# Minibinder variants against a family 3 carbonic anhydrase

The target is a family 3 carbonic anhydrase from Pseudomonadota, possibly a single domain of it.

Target sequence: MIYELDGIAPELAEDTWVAPDANLIGRVVLEAGASVWFGATLRGDNEEIRIGVGSNVQENSVFHTDMGYPLQVGRDCTIGHKAMLHGCTIGDGSLIGSGGDGAQWRADRAGVPESGPVR

Starting binder: GSIKRIESVEEALEYAEEMIDEKLEENGLEIEDYSFEEPVFMVGDFKFGVMKNKNRLEIGMTSEKDGEETYLHFVYNKKTKILFIEEN

Backbone model:
Amino acid sequence: MIYELDGIAPELAEDTWVAPDANLIGRVVLEAGASVWFGATLRGDNEEIRIGVGSNVQENSVFHTDMGYPLQVGRDCTIGHKAMLHGCTIGDGSLIGSGGDGAQWRADRAGVPESGPVR
Amino acid sequence: GSIKRIESVEEALEYAEEMIDEKLEENGLEIEDYSFEEPVFMVGDFKFGVMKNKNRLEIGMTSEKDGEETYLHFVYNKKTKILFIEEN
């Protein structure tokens, strides 16, 4: 399901794949070849959620953003089942394990990468 | 997750089918005709997705019962010939 919020709808590039029961809301950008799998929810109501080229967001993952904290997934990433990500930056070629608020790179105001749960 | 080296897309599909059939049987489902030509389909309570492009093959199957998720997810990279498998 694809939802407009505040006049902004998700943008899907070529060769993207979105499961019928996945929910994309507002400021969501899927770059070429990106995919979003069953039951995943990407809610870009504050800042942009961007899924890089060829990256997958697997089943039942939940993505959200806060003001000043966009969520960016690099190219060729695998975001495992039930991942919960919030306002963070995931570097190219990353693997986030299933069930994880696992290792992730956070874009903080100091620019220093930190791994750990994102609040 | 596990990693397998698979020489072709055809072999990756065969490997995936064998694991999928076993998972379906373990969950009490009768194996029916299915193919990876449909982008979305059902076998029993399992939802299947098949994504194919020039660089990758991905196959996902998932079911959730009583808060428990059962799944297989296959990612085959056509350049590196690596099949990544995630399961529960």

All structures and binding outcomes here are computed predictions, and none comes from an experiment.

## Around target Trp37 and Gly54

Q: Can I order E58K, on binder strand 4, without worrying about losing binding?

A: No, predicted binding drops, so the starting design remains the incumbent, the best so far. Binder Glu58 rests against target Trp37 and Asn56 and hydrogen bonds to Asn56. Lysine keeps the packing and instead bonds to target Ser35 and the backbone of Gly33, Gly54 and Ser55, while binder Arg56 loses its bond to Gly54. The new bonds do not pay off, perhaps because a positive charge suits this spot poorly.

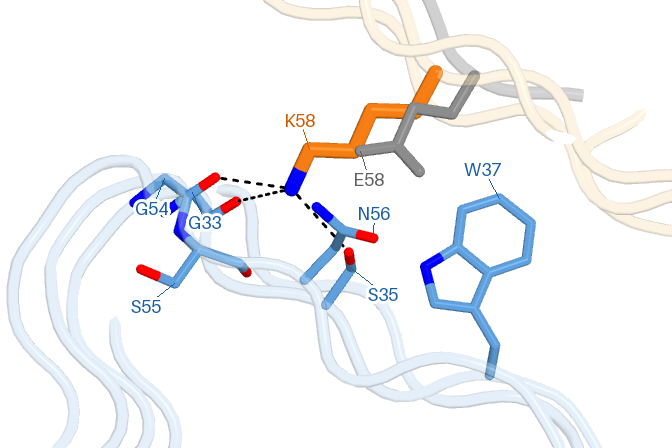
E58K near target Ser35, Trp37 and Asn56, with the old side chain gray, the new one orange and target residues blue. The close-ups each come from a single predicted structure, whose polar contacts are dashed; the description keeps to bonds found in a majority of the models.

Q: Is the variant with G49D and E86V predicted to improve on the incumbent?

A: No, it is a large step backward, and no reliable bound arrangement emerges. Binder Gly49, on strand 3, only grazes target Trp17, Trp37 and Phe38, and aspartate may force bulk and charge against these rings. On strand 6, valine cannot make the side-chain hydrogen bonds that binder Glu86 forms with target Ser98. Either mutation, or both, could be responsible.

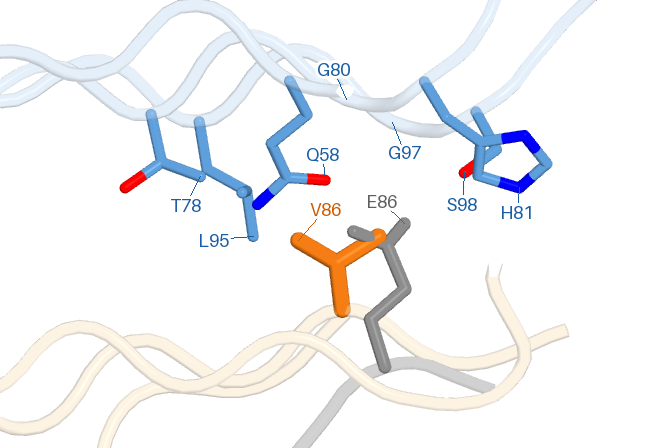
E86V with target Gln58, His81 and Ser98.

Q: Would the R56D variant be preferred over the incumbent for engaging the target?

A: No, the two are predicted to bind about equally, and the incumbent stays. Binder Arg56, on strand 4, lies against target Gly54 and bonds to its backbone, whereas aspartate makes no lasting contact. Binder Glu58 also loses its bond to target Asn56, while binder Glu64 gains a salt bridge to target Lys82. The lost contacts may matter little, or the new one may offset them.

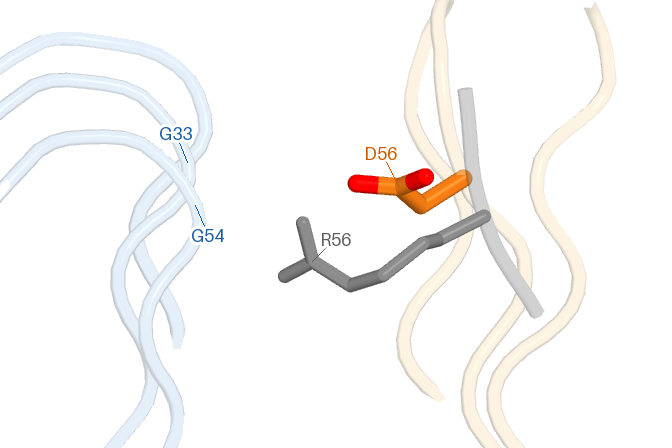
R56D with target Gly33 and Gly54.

## Around target Phe38 and His81

Q: How do K47F and Y71Q together change binding?

A: They erode predicted binding. On binder strand 3, Phe47 still leans on target Phe38 but gives up the salt bridge from Lys47 to target Asp21. On strand 5, binder Tyr71 lies against target His81 and bonds to Ser98, while glutamine finds no regular partner. Binder Glu69 also leaves target His81, as binder Thr70 moves against it and target Glu59. Both mutations remove contacts, so neither can be singled out.

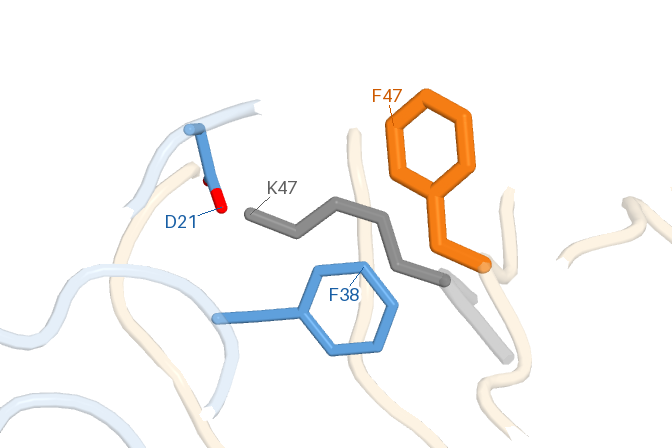
K47F with target Asp21 and Phe38.

Q: Would N53M with E86Q be considered an affinity-maturing change?

A: No, computed affinity falls. Methionine at binder position 53, on strand 3, firms up a faint contact with target Gly33. Binder Gln86 bonds to target Gln58 in place of the bonds from Glu86 to target Ser98. Giving up Ser98 is a plausible cost, but the paired mutations leave that unproven.

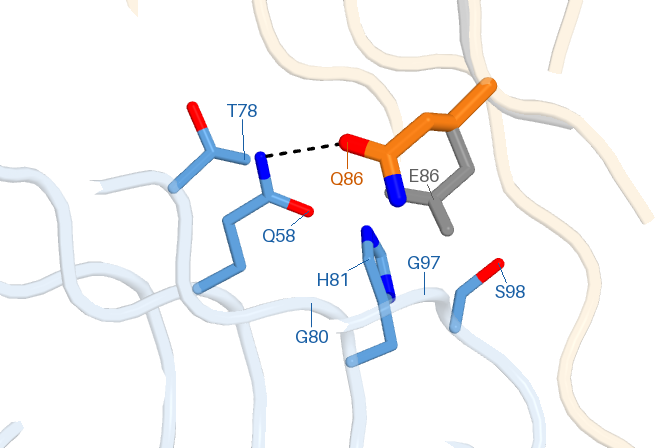
E86Q with target Gln58, His81 and Ser98.

Q: Can I order F48I with Y71I and expect to keep binding?

A: Yes, binding should improve, and this variant becomes the incumbent. Binder position 48, on strand 3, only brushes target Phe38 with either side chain. Binder Ile71 gives up the tyrosine's bond to target Ser98 but nestles against target Glu59, His81 and Lys82, whose carbon-rich portions can accept a nonpolar neighbor. Binder Val40 and His73 gain packing on target Trp17 and Glu59 respectively, while binder Glu69 leaves His81. This variant alone cannot divide the credit between its mutations.

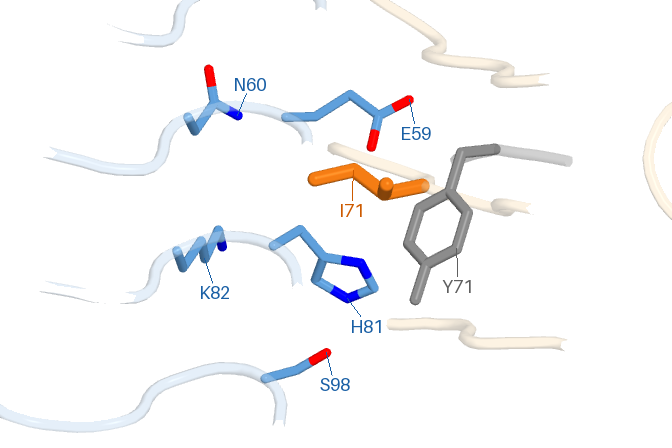
Y71I with target Glu59, His81, Lys82 and Ser98.

Q: Would you let me know whether P39S, in a binder loop, is predicted to be an improvement?

A: No, it is roughly equal and is not kept. Binder Pro39 hardly reaches target Trp17, and serine adds a hydrogen bond to it. A bond made from a loop may merely replace one to water.

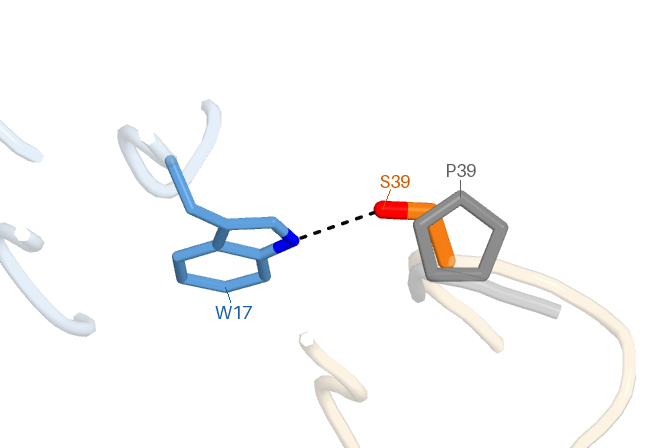
P39S with target Trp17.

Q: Would E87P, on binder strand 6, be preferred over the incumbent?

A: No, neither is predicted to bind appreciably better, so the incumbent stays. Binder Glu87 has only a faint contact with target His81. With proline, the binder backbone hydrogen bonds to that histidine, again without a clear benefit.

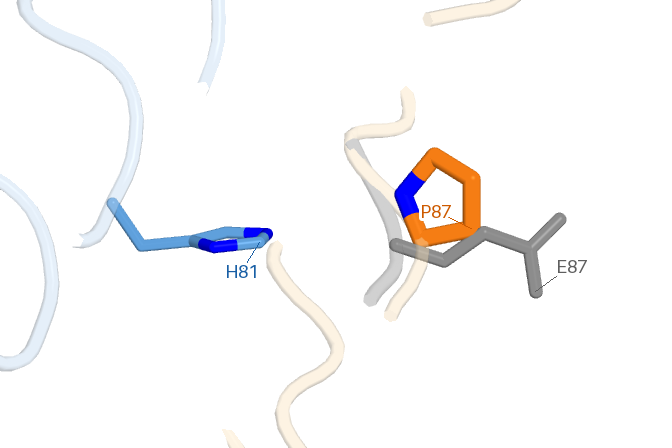
E87P with target His81.

Q: Briefly, what does E69Y, on binder strand 5, do to binding?

A: It sharply erodes predicted binding. In the incumbent, binder Glu69 bonds to target Asn60 and forms a salt bridge with target Lys82. The neutral, bulky tyrosine holds neither. Binder Ile71 also loses its packing on target Glu59 and His81, which binder Thr70 takes up. The carboxylate may therefore help hold this whole strand in position.

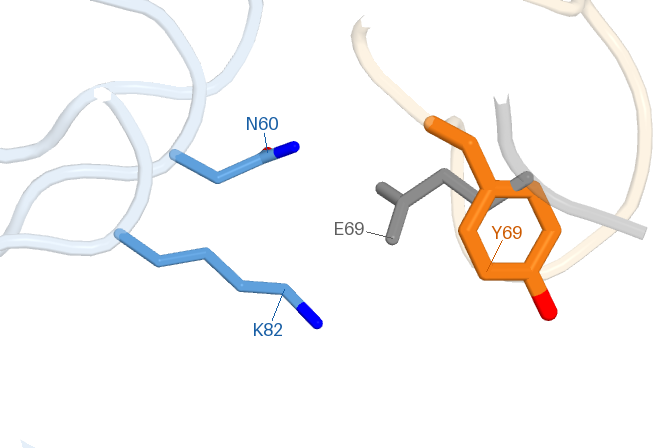
E69Y with target Asn60 and Lys82.

## Target Leu95, His81 and Trp37

Q: Would F84L, on binder strand 6, count as affinity maturation?

A: Yes, predicted affinity rises, and this variant becomes the incumbent. Binder Leu84 sits against target Thr78 and Leu95, just as phenylalanine does. Elsewhere, binder Glu86 gains packing on target Gln58, and the backbone of binder Asn88 bonds to target His81. Binder Arg56 trades a salt bridge with target Asp76 for a bond to the target Gly33 backbone. The smaller hydrophobic side chain may let the surfaces settle together more comfortably.

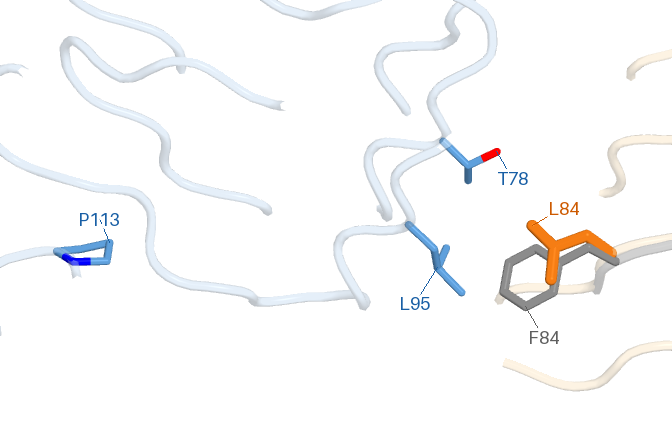
F84L with target Thr78, Leu95 and Pro113.

Q: Can I order I71Y, which restores the starting residue, without losing binding?

A: No, binding likely drops. Binder Tyr71 touches and bonds to target His81 but lacks the isoleucine's packing on target Glu59 and Lys82. Binder Glu86 loses its contacts with target Gln58 and Ser98, and binder Asn88 loses its bond to His81. This single reversal supports a real contribution from Ile71, probably because its compact shape fits better than a ring.

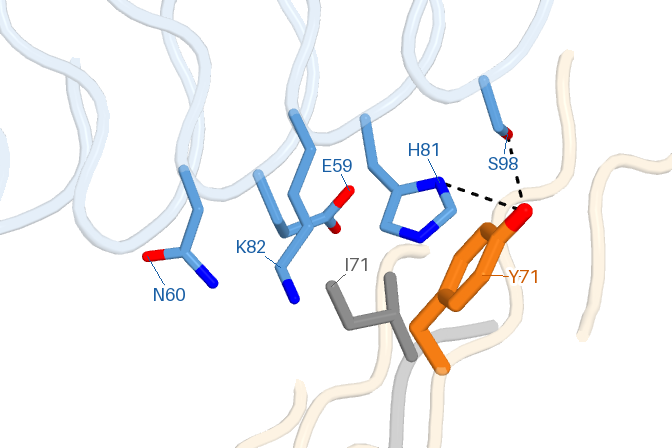
I71Y with target Glu59, His81 and Lys82.

Q: Is the E58T variant predicted to be an advance on the incumbent?

A: No, it is a long step backward. Binder Glu58 now bonds to target Ser35 and Trp37 while resting against Trp37 and Asn56. Threonine keeps only the Trp37 packing, and binder His73 and Glu86 lose contacts with target Glu59 and Ser98 respectively. Although polar, threonine is probably too short to stand in for glutamate.

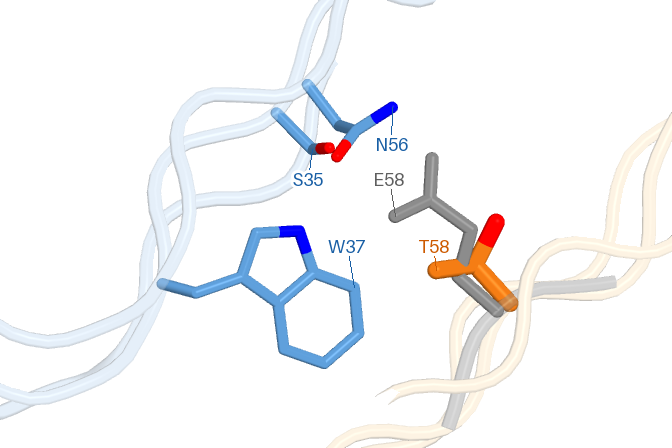
E58T with target Ser35, Trp37 and Asn56.

## Target Phe38 and the stretch from Asn56 to Asn60

Q: Would the I48L variant be favored over the incumbent for engaging the target?

A: No, predicted binding is about the same, and Ile48 stays. Both side chains only skim target Phe38, so the target seems indifferent to which of these isomers the binder carries.

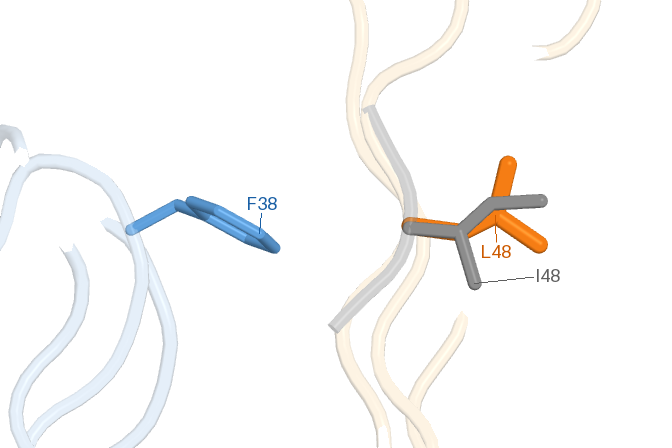
I48L with target Phe38.

Q: In short, how does T62I, on binder strand 4, affect binding?

A: It boosts predicted binding, and this variant becomes the incumbent. Binder Thr62 rests on target Phe38, and isoleucine keeps that contact while also reaching target Glu59. Binder Asn88 loses its backbone bond to target His81. Isoleucine retains the branching that suits a strand but replaces the hydroxyl with hydrocarbon, which probably makes a better neighbor for the aromatic ring.

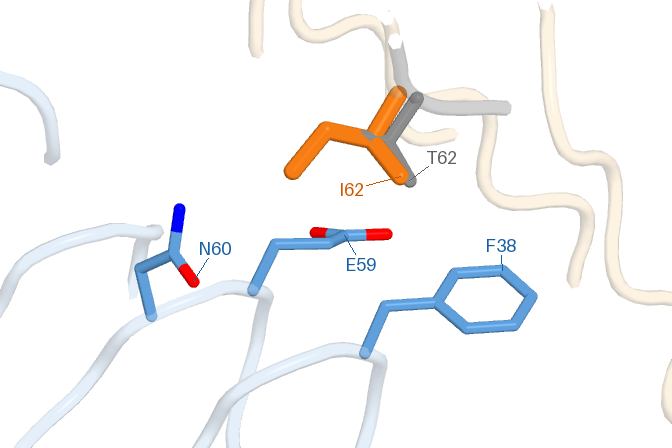
T62I with target Phe38, Glu59 and Asn60.

Q: Would H73N, on binder strand 5, be considered affinity-maturing?

A: No, predicted affinity falls steeply, and the binder has no dependable placement on the target. Binder His73 fits against target Trp37, Gln58 and Glu59 and hydrogen bonds to Glu59. Asparagine can mimic some of histidine's hydrogen bonding, but it presumably cannot fill the space the ring occupies.

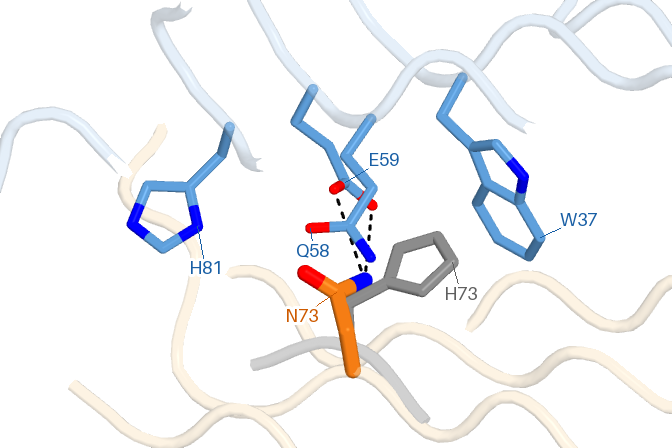
H73N with target Trp37, Gln58, Glu59 and His81.

Q: Can I order E58R without putting binding at risk?

A: No, binding likely drops a great deal. Binder Arg58 still lies against target Trp37 and Asn56, but it exchanges the glutamate's bonds to Ser35 and Trp37 for one to the target Gly54 backbone. Binder Asn88 also comes away from target His81. Taken with lysine and threonine, this suggests that the site needs both glutamate's reach and its hydrogen-bond-accepting carboxylate.

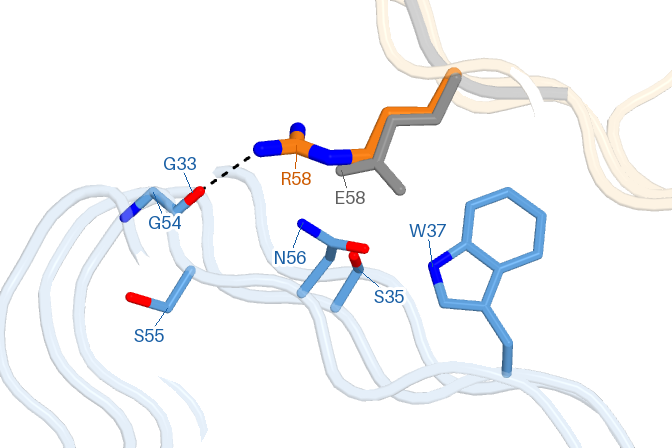
E58R with target Ser35, Trp37, Gly54 and Asn56.

Q: Could you tell me whether V75I, on binder strand 5, is predicted to improve on the incumbent?

A: No, it is a major step backward. Either side chain makes only glancing contact with target Asn56, Gln58 and Thr78, so the local contacts do not explain the loss. Farther along the strand, binder Glu69 loses its bond to target Asn60, and binder Ile71 comes off target Glu59 and His81. The extra carbon may displace the strand.

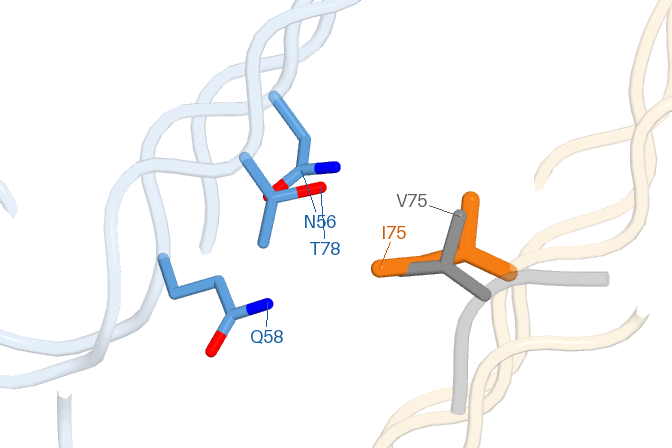
V75I with target Asn56, Gln58 and Thr78.

## The whole interface

The best design carries F48I, T62I, Y71I and F84L. It is predicted to bind far better than the start, with a confidently modelled interface.

Final binder: GSIKRIESVEEALEYAEEMIDEKLEENGLEIEDYSFEEPVFMVGDFKIGVMKNKNRLEIGMISEKDGEETILHFVYNKKTKILLIEEN

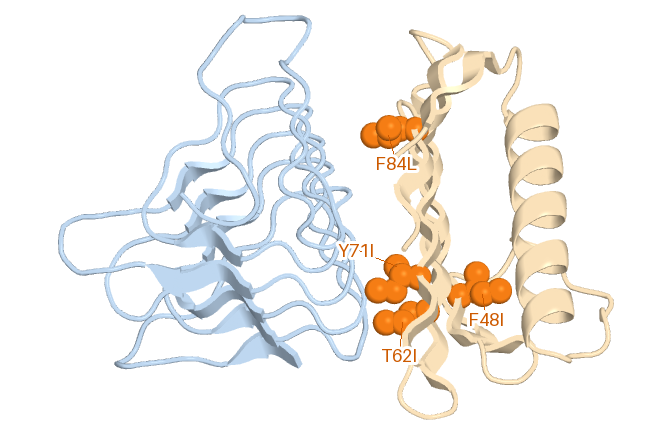
The final complex, with the target pale blue, the binder pale orange and side chains that differ from the start as orange spheres.

The predictions favor a binder sheet with medium-sized aliphatic side chains at three places: Ile62 against target Phe38 and Glu59, Ile71 against target Glu59 and His81, and Leu84 against target Thr78 and Leu95. Binder Val40 and Met51 add packing around target Trp17, though neither is varied here.

They also favor keeping three polar anchors on the binder: Glu58 for target Ser35 and Trp37, Glu69 for target Asn60 and Lys82, and the His73 ring for target Trp37, Gln58 and Glu59. Binder Gly49, Lys47 (facing target Asp21) and Glu86 (facing target Ser98) are prudent to keep, although they are changed only in paired mutations. Binder positions 39, 48, 56 and 87 tolerate the substitutions tried.

The predictions disfavor a positive or short side chain at binder position 58, tyrosine at 69 or 71, asparagine at 73 and isoleucine at 75. Across these variants, a close fit that preserves the anchors appears to count for more than an added hydrogen bond.